Mutating a Nanobody Against Phosphoglucosamine Mutase

The target was phosphoglucosamine mutase from a Synergistota bacterium.

Target sequence: MLLCDSRGRTLDGDIMLWVIGRWFAKRGVLGAGVTATVMSNMVLEDLLAEDGIKVFRCPVGDRYVLDTMRREGARIGGEQSGHIIALEYANTGDGLCAGILFLKAVAELGEDISTLADRFERYPQVLRNMRVDDKDRIMTSPLVGAAAEEAERLLKGRGRMLLRPSGTEPLIRIFAESRDAGLMNQAADIMEAAIKKAVENHG

Starting nanobody, numbered sequentially along the chain: DVQLQASGGGSVQAGGSLRLSCVASQNLLRFVDMGWYRQVPGSQRERVALIDGEKTFYAGSVEGRFTISRDNAKNSIYLQMNNLKPEDSAVYYCRAASFSDYWGQGTQVTVSS

Modelled complex:
């Protein structure tokens, strides 16, 4: 489920986790932190860290979110899509319930939705699809490994990268995210060049 | 296709040290969150240490004694365990999370009084 503010800006599951998580913390019922999937924007982690709240990342899916919440001792978790699980209510991701919880959290924190949307400055992201001959060979390539170290050094904790081999297609997806779009694109360029070279060296 | 192979467990006297290794069969950029968990029979797995990029997090019971680290060139993460106590005895599992959840098979750590 997606909510919008009065200016039509999307209020996704990430901002819901941020606001509801802070509300749970104020009430002393948060537990160990917040669970979010691999897809949640880095701004969620950074804003929650301002309140000393840890984010535990997990695979996409309500099953993984709930399992991770239980394992880590987190009492709220969810997906960027708006599927929120709050253990004080139910063990399911109900979009309507999440919206009500969010509005209640906003009211009880005494905050303004437009101000919250302004503060939740999502980090730029890029996704590049790379056609490859052998996904496993590329994912084990020393050339790609060396490029990964260079890209992470460039980002220096100001961003993140993922390589995602497609399950069904001869593709590897380069995902990069950073507050600095220039660093994000430069890191993605490094990985793209390395993957292209690894493909060419085979064939 | 992704495998995590944990090793380095064993028996040690209290106050001793061990280093656990977890080798992934693929590039670590496939994963968002990696870490070490431990479990004693009859209990839930508990988080010991996490590494997410360059950020590290530790359970309070091991902070200052355990250090998690990563070597991307070797597709490996490590757990250096110093000043071991009998209560650290458990099966230690490495975990890597991305679009799927992967667990190693575990390695036994036993700390004698």
């Amino acid at each position: 489920m997606l909510l919008c503010d009065s200016r039509g800006r999307t209020l996704d599951g990430d901002i819901m986790l941020w606001v509801i998580g802070r509300w749970f913390a104020k009430r002393g019922v948060l537990g160990a932190g917040v669970t979010a999937t691999v897809m949640s924007n880095m701004v969620l982690e950074d804003l929650l860290a301002e309140d000393g709240i840890k984010v535990f990342r997990c695979p996409v899916g309500d099953r993984y979110v709930l399992d991770t919440m239980r394992r880590e001792g987190a009492r709220i978790g969810g997906e960027q899509s708006g599927h929120i699980i709050a253990l004080e209510y139910a063990n399911t991701g109900d979009g309507l319930c999440a919206g009500i919880l969010f509005l209640k959290a906003v009211a009880e924190l005494g905050e303004d939705i437009s101000t919250l949307a302004d503060r939740f400055e999502r980090y730029p992201q890029v996704l590049r699809n790379m056609r490859v001959d052998d996904k496993d060979r590329i994912m084990t390539s020393p050339l790609v490994g060396a490029a990964a170290e260079e890209a992470e050094r460039l980002l220096k904790g100001r961003g993140r990268m993922l390589l995602r081999p497609s399950g069904t297609e001869p593709l590897i997806r380069i995902f990069a995210e950073s507050r600095d779009a220039g660093l994000m694109n430069q890191a993605a360029d490094i990985m793209e060049a390395a993957i292209k070279k690894a493909v060419e060296n085979h064939g | 296709d992704v495998q995590l192979q944990a090793s380095g467990g064993g028996s040690v006297q209290a106050g001793g040290s061990l280093r656990l290794s977890c080798v992934a069969s693929q590039n670590l950029l496939r994963f968002v969150d990696m870490g070490w968990y431990r479990q004693v029979p009859g209990s839930q797995r508990e988080r010991v240490a996490l590494i997410d990029g360059e950020k590290t997090f530790y359970a309070g019971s091991v902070e200052g004694r355990f250090t998690i680290s990563r070597d991307n060139a070797k597709n490996s993460i490590y757990l250096q365990m110093n000043n071991l106590k009998p209560e650290d005895s458990a099966v230690y599992y490495c975990r890597a999370a991305s679009f799927s959840d992967y667990w190693g098979q575990g390695t036994q750590v036993t700390v004698s009084s």

All structures and binding outcomes here are computer predictions, not measurements.

The first mutant, S98N in CDR3, was computed to be unfavorable. The binder's S98 had lain in light contact with target residues V38, C58, P59 and V60, and with asparagine there the complex could not be modelled with confidence. The larger amide may have been too bulky for this spot, and the starting sequence remained the working design.

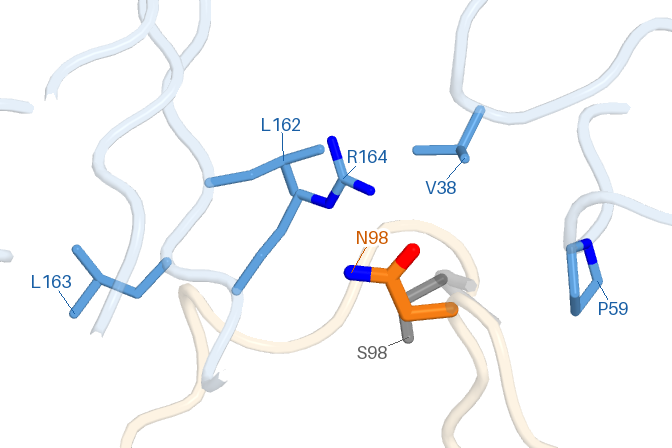
S98N beside target V38, P59 and R164, with the old side chain in gray, the new one in orange and target residues in blue. Dashes in these pictures mark polar contacts in a single prediction; some don't hold up in repeat predictions, and the text doesn't count them.

R30D in CDR1 and E54Q in CDR2 were together computed to be unfavorable. The binder's R30 had rested against target M139 and P165, and its E54 against target K156. One mutation shortened a side chain and reversed its charge, while the other removed a negative charge beside a lysine. Either might explain why no reliable binding mode emerged.

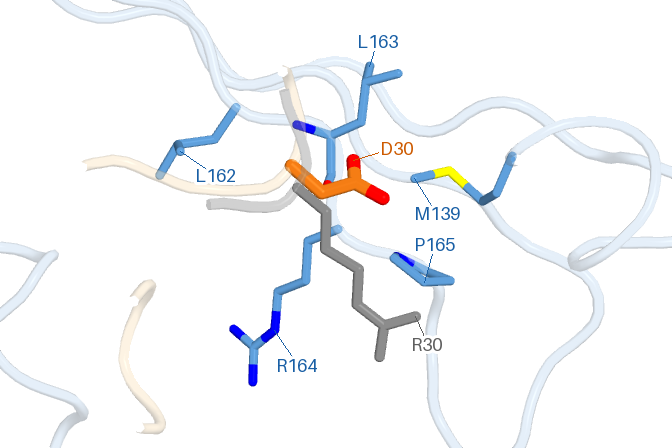
R30D, overlaid on the earlier pose, near target M139, R164 and P165.

For the CDR1 mutant Q26L, N27R and D33F, the prediction was unfavorable. The binder's Q26 had hydrogen-bonded to target D136, N27 had paired backbone to backbone with target M139, and D33 had grazed target R57. Leucine cannot make glutamine's side-chain hydrogen bonds, and the other two mutations added bulk, but the placement was too uncertain to reveal which mattered.

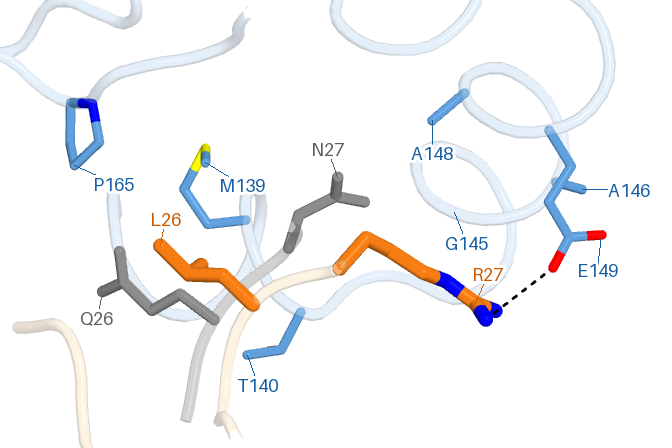
N27R and Q26L near target M139, T140 and G145.

Combining F57Y in CDR2 with A97V and S100P in CDR3 was also computed to be unfavorable. The binder's F57 had lain against target K54, while A97 and S100 had only brushed target P59. Proline could have strained CDR3, although without a dependable model of the complex it could not be singled out.

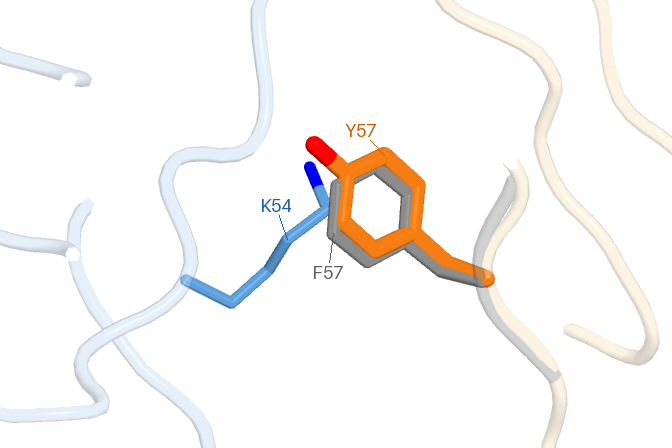
F57Y, overlaid on the earlier pose, beside target K54.

R30Y, F57Y and F99L gave an unfavorable prediction. The mutant had no convincing placement. Besides altering the binder's contacts with target M139, P165 and K54, it removed the CDR3 ring of F99, which had nestled among target V38, M39, L162 and R164. Leucine may have covered that largely hydrophobic patch less well, but it was not tested alone.

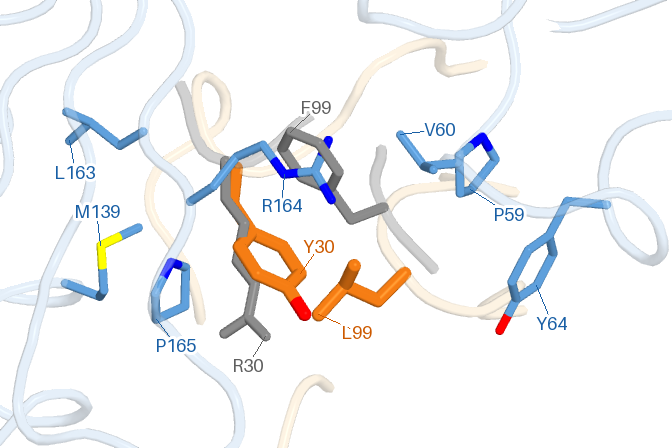
F99L and R30Y near target V60, M139, R164 and P165.

The pair E54D and S100P was computed to be unfavorable as well, and its position on the target was uncertain. Aspartate kept the charge of binder E54 but had less reach toward target K156. Both mutants containing S100P had fared worse, which cast suspicion on the proline without isolating it.

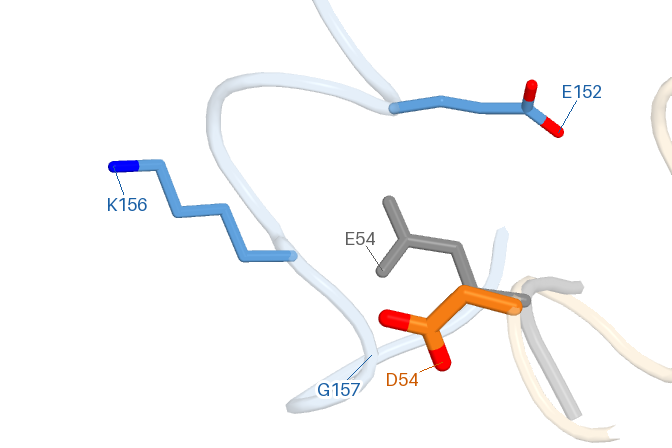
E54D, overlaid on the earlier pose, near target E152 and K156.

The single CDR2 mutation D52N was computed to be strongly favorable. The binder's D52 had sat close to E45 on a target helix, putting two negative charges together. Asparagine, nearly the same shape but neutral, hydrogen-bonded to E45 instead, and binder D33 gained packing and a hydrogen bond to the backbone of target R57. Turning repulsion into attraction probably explained the gain, and this mutant became the working design.

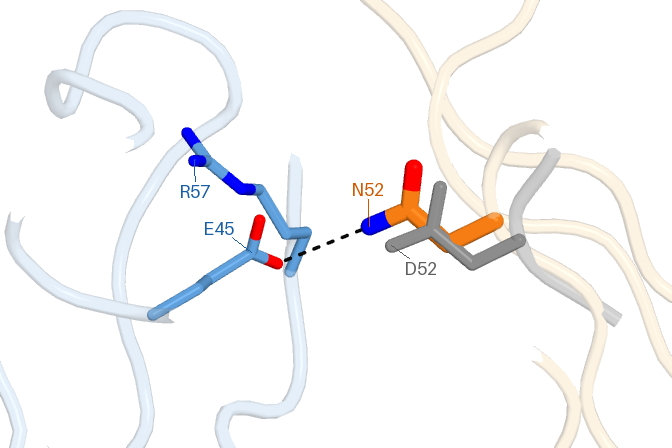
D52N with target E45 and R57.

A97I with S100D, both in CDR3, was computed to be favorable and was carried forward. Where alanine and serine had made only glancing contacts, binder I97 packed against target C58 and P59, and D100 formed a salt bridge with target R164. The nanobody also shifted. Its L29 left target A148, E152 and M161, while its N27 gained hydrogen bonds to the backbone of target M139 and S141.

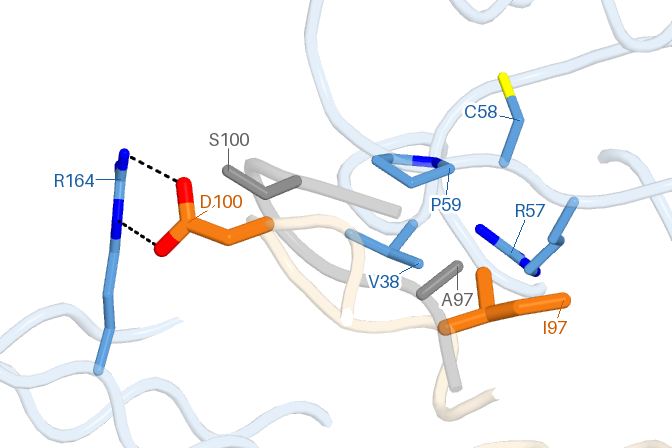
A97I and S100D with target C58, P59 and R164.

A strongly unfavorable prediction followed for R30P and V32A in CDR1. In the shifted pose, binder R30 had lain along target A148, E149 and E152, forming a salt bridge with E152. Proline kept only some packing on E152, and A32 lost valine's light contact with target L162. Binder R70 picked up a bridge to E152, but this apparently did not make up for the changes in the loop.

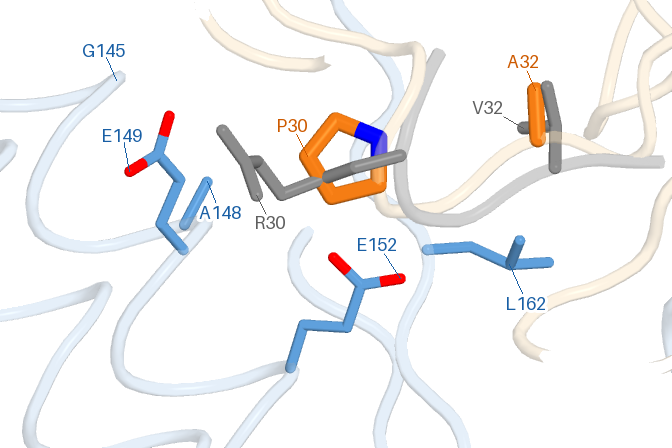
R30P and V32A near target A148, E149, E152 and L162.

M34V in CDR1 with G53L in CDR2 was computed to be unfavorable. Neither binder position had made lasting contact with the target, and afterward only L53 did so much as graze it, at M42 and R160. These contacts did not explain the decline.

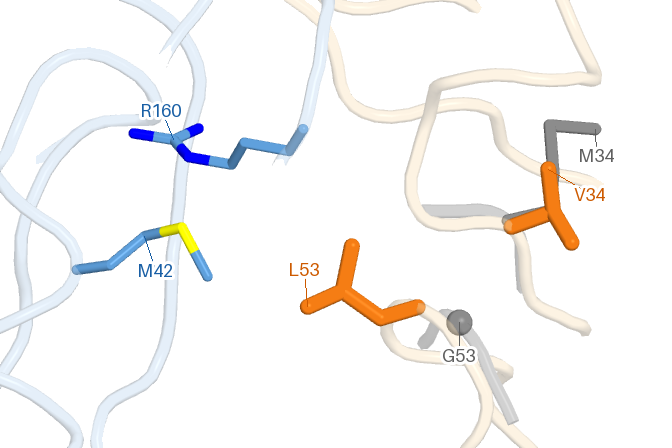
G53L and M34V, with target M42 and R160.

The CDR1 mutation L28I was computed to be about neutral and was not kept. Binder L28 had packed against target M139, which isoleucine met only lightly, while binder F31 gained contact with target L162. The small loss and gain may have cancelled.

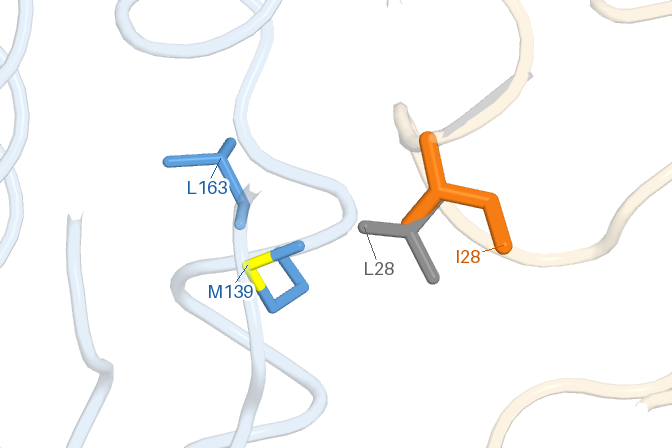
L28I near target M139 and L163.

On its own, D100G was computed to be unfavorable. Glycine gave up the salt bridge with target R164 and merely brushed target P59. The nanobody shifted again, restoring some of its L29 contacts but losing the N27 hydrogen bonds gained earlier. Since neither serine nor glycine supported those bonds, the aspartate probably helped set the pose as well as pairing charges.

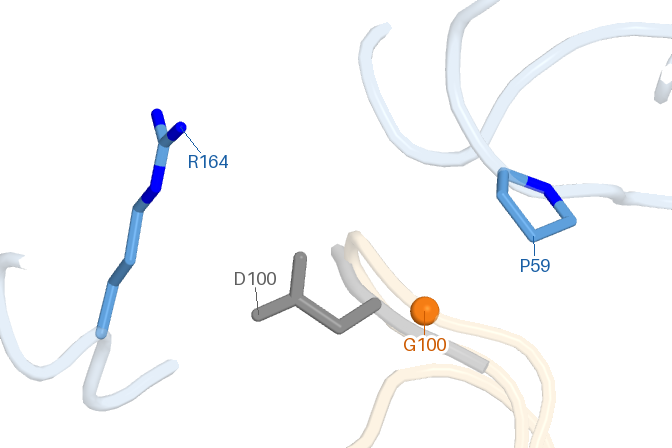
D100G near target P59 and R164.

For F31M in CDR1 with K55R and T56I in CDR2, the computed effect was strongly unfavorable. The binder's F31 had been seated among target A148, E152, M161 and L163, whereas K55 and T56 had no persistent contacts in the working design. Loss of the ring was one possible cause, but the mutant could not be placed reliably enough to tell.

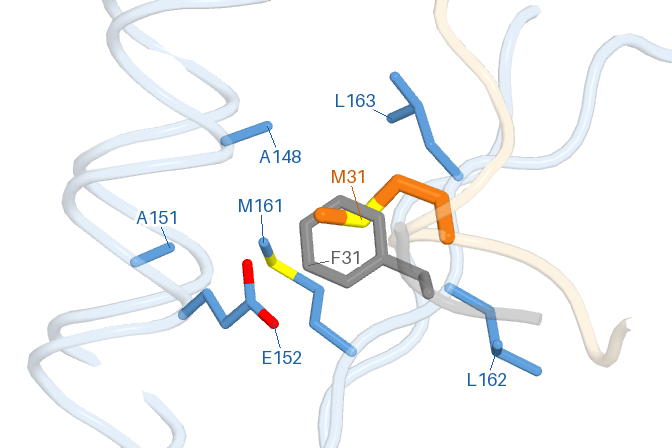
F31M near target A148, E152, M161 and L163.

F31M and K55R, this time with D33P in CDR1, were computed to be favorable, and all three entered the working design. Binder M31 settled against target E152, R160 and M161, so an aromatic ring was not essential there. P33 packed on target R57, which aspartate had only skimmed, and R55 came lightly against target E45 and A49. Proline may have steadied the loop, although this mutant differed from the previous one at both positions 33 and 56.

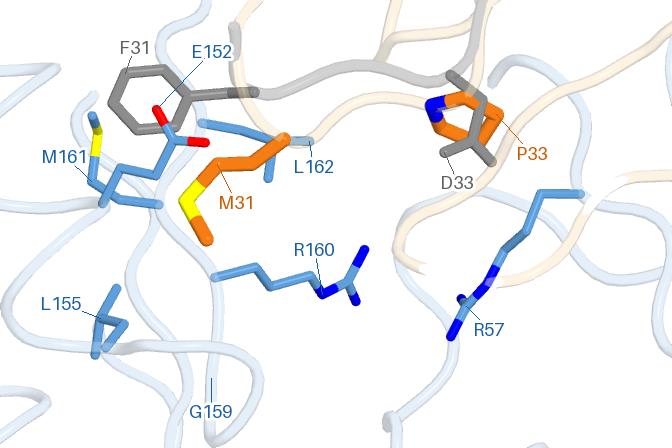
F31M and D33P with target R57, E152, R160 and M161.

The CDR2 pair G53L and T56I was computed to be favorable and was adopted. Binder L53 reached target M42 and G159 only lightly, and I56, like threonine, made no lasting contact, so the contacts offered little explanation. Each mutation had earlier appeared in a poorer mutant, showing that the failure of a combination need not rule out its members.

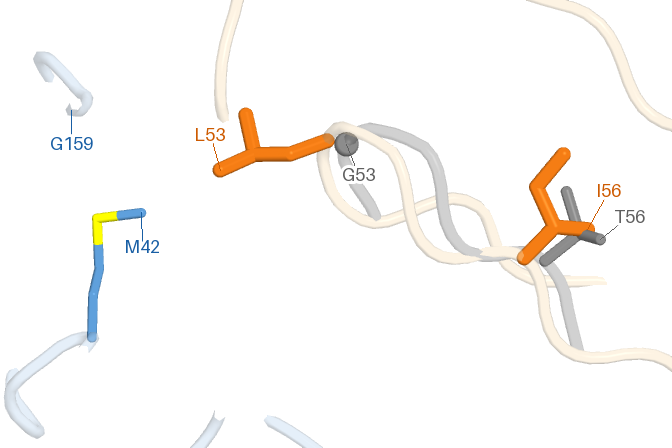
G53L and T56I, with target M42 and G159.

R30H, F99Y and D101M together drew a strongly unfavorable prediction. Binder R30 had bridged to target E152, and D101 had rested on target P59 and Y64. Binder F99 had been surrounded by target V38, M39, V60, L162, R164 and F175, with a backbone hydrogen bond to V60. Histidine is shorter than arginine and usually uncharged, and tyrosine would bring a hydroxyl into a mostly nonpolar pocket. Any of the three mutations might account for the lack of a trustworthy pose.

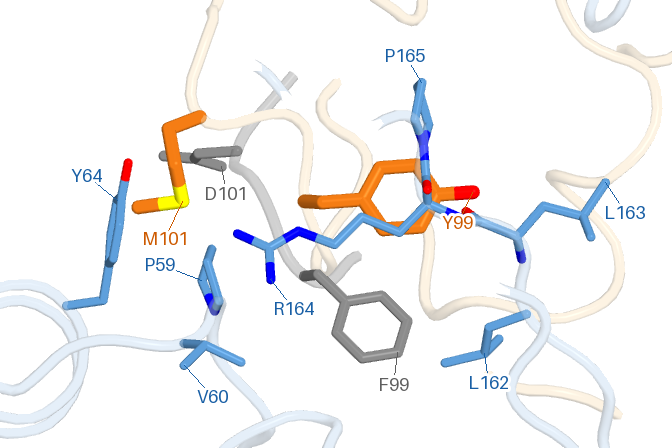
F99Y and D101M, overlaid on the earlier pose, near target P59, V60, Y64 and L162.

The reversion I97A was computed to be unfavorable. Alanine kept contact with target C58 but lost P59, and nearby binder F99 came away from target V38 and M39. New contacts by binder P33 and Y37 did not compensate. This single mutation suggested that isoleucine both filled space and helped seat F99.

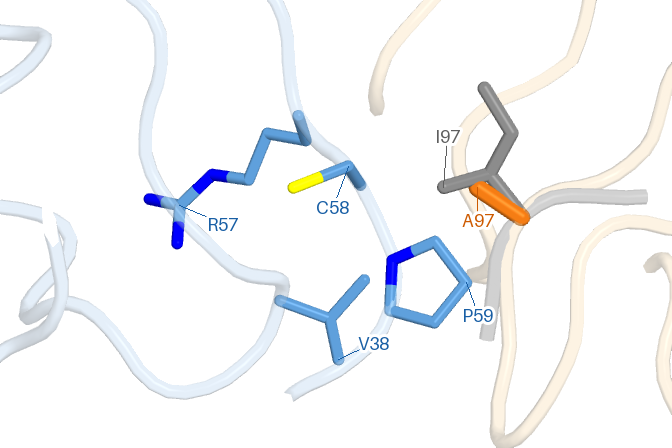
I97A near target V38, C58 and P59.

N27G with D101G was computed to be strongly unfavorable, leaving no well-supported binding mode. Binder N27 had hydrogen-bonded to the backbone of target M139 and S141 and packed against M139 and G145, while D101 had covered target P59 and Y64. Glycine removed both side chains and probably loosened both CDR1 and CDR3, though the two effects could not be separated.

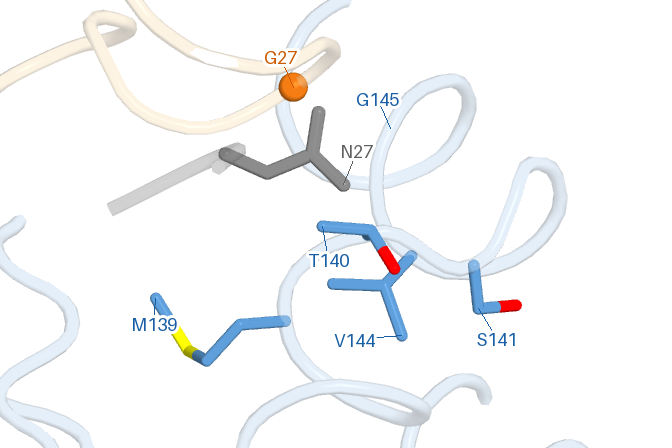
N27G near target M139, S141 and G145.

The best design overall carried F31M, D33P, D52N, G53L, K55R, T56I, A97I and S100D. Its interface was modelled with confidence, and its predicted binding was far more favorable than that of the starting nanobody.

Final sequence: DVQLQASGGGSVQAGGSLRLSCVASQNLLRMVPMGWYRQVPGSQRERVALINLERIFYAGSVEGRFTISRDNAKNSIYLQMNNLKPEDSAVYYCRAISFDDYWGQGTQVTVSS

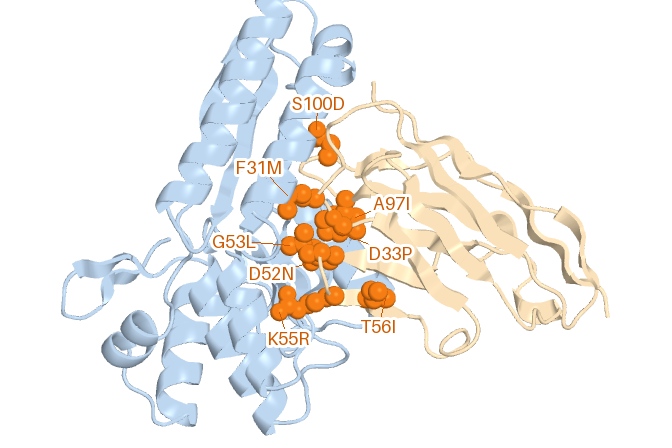
The whole final complex, with the target in pale blue, the binder in pale orange and the mutated side chains as orange spheres.

For this target, the predictions favored three features most clearly, each supported by a single mutation: a neutral hydrogen-bonding residue at binder position 52 facing target E45, a sizeable hydrophobic residue at 97 against target C58 and P59, and an acidic residue at 100 opposite target R164.

Other preferences rested on combined mutations and modelled contacts. In CDR3, these favored keeping F99 in its hydrophobic pocket and D101 against target P59 and Y64. In CDR1, they favored the amides Q26 and N27 along target residues 136 to 141, R30 paired with target E152, and nonpolar M31 and P33 against target M161 and R57, respectively. In CDR2, R55 ended in a salt bridge with target D46, while L53 and I56 helped as a pair for reasons that remained unclear.

The predictions argued against placing a negative charge beside target E45, enlarging binder S98 to asparagine, or trimming the side chains at 97 and 100. Every mutant that altered binder N27, R30, F99 or D101 was also computed to be unfavorable, though always in company with other mutations.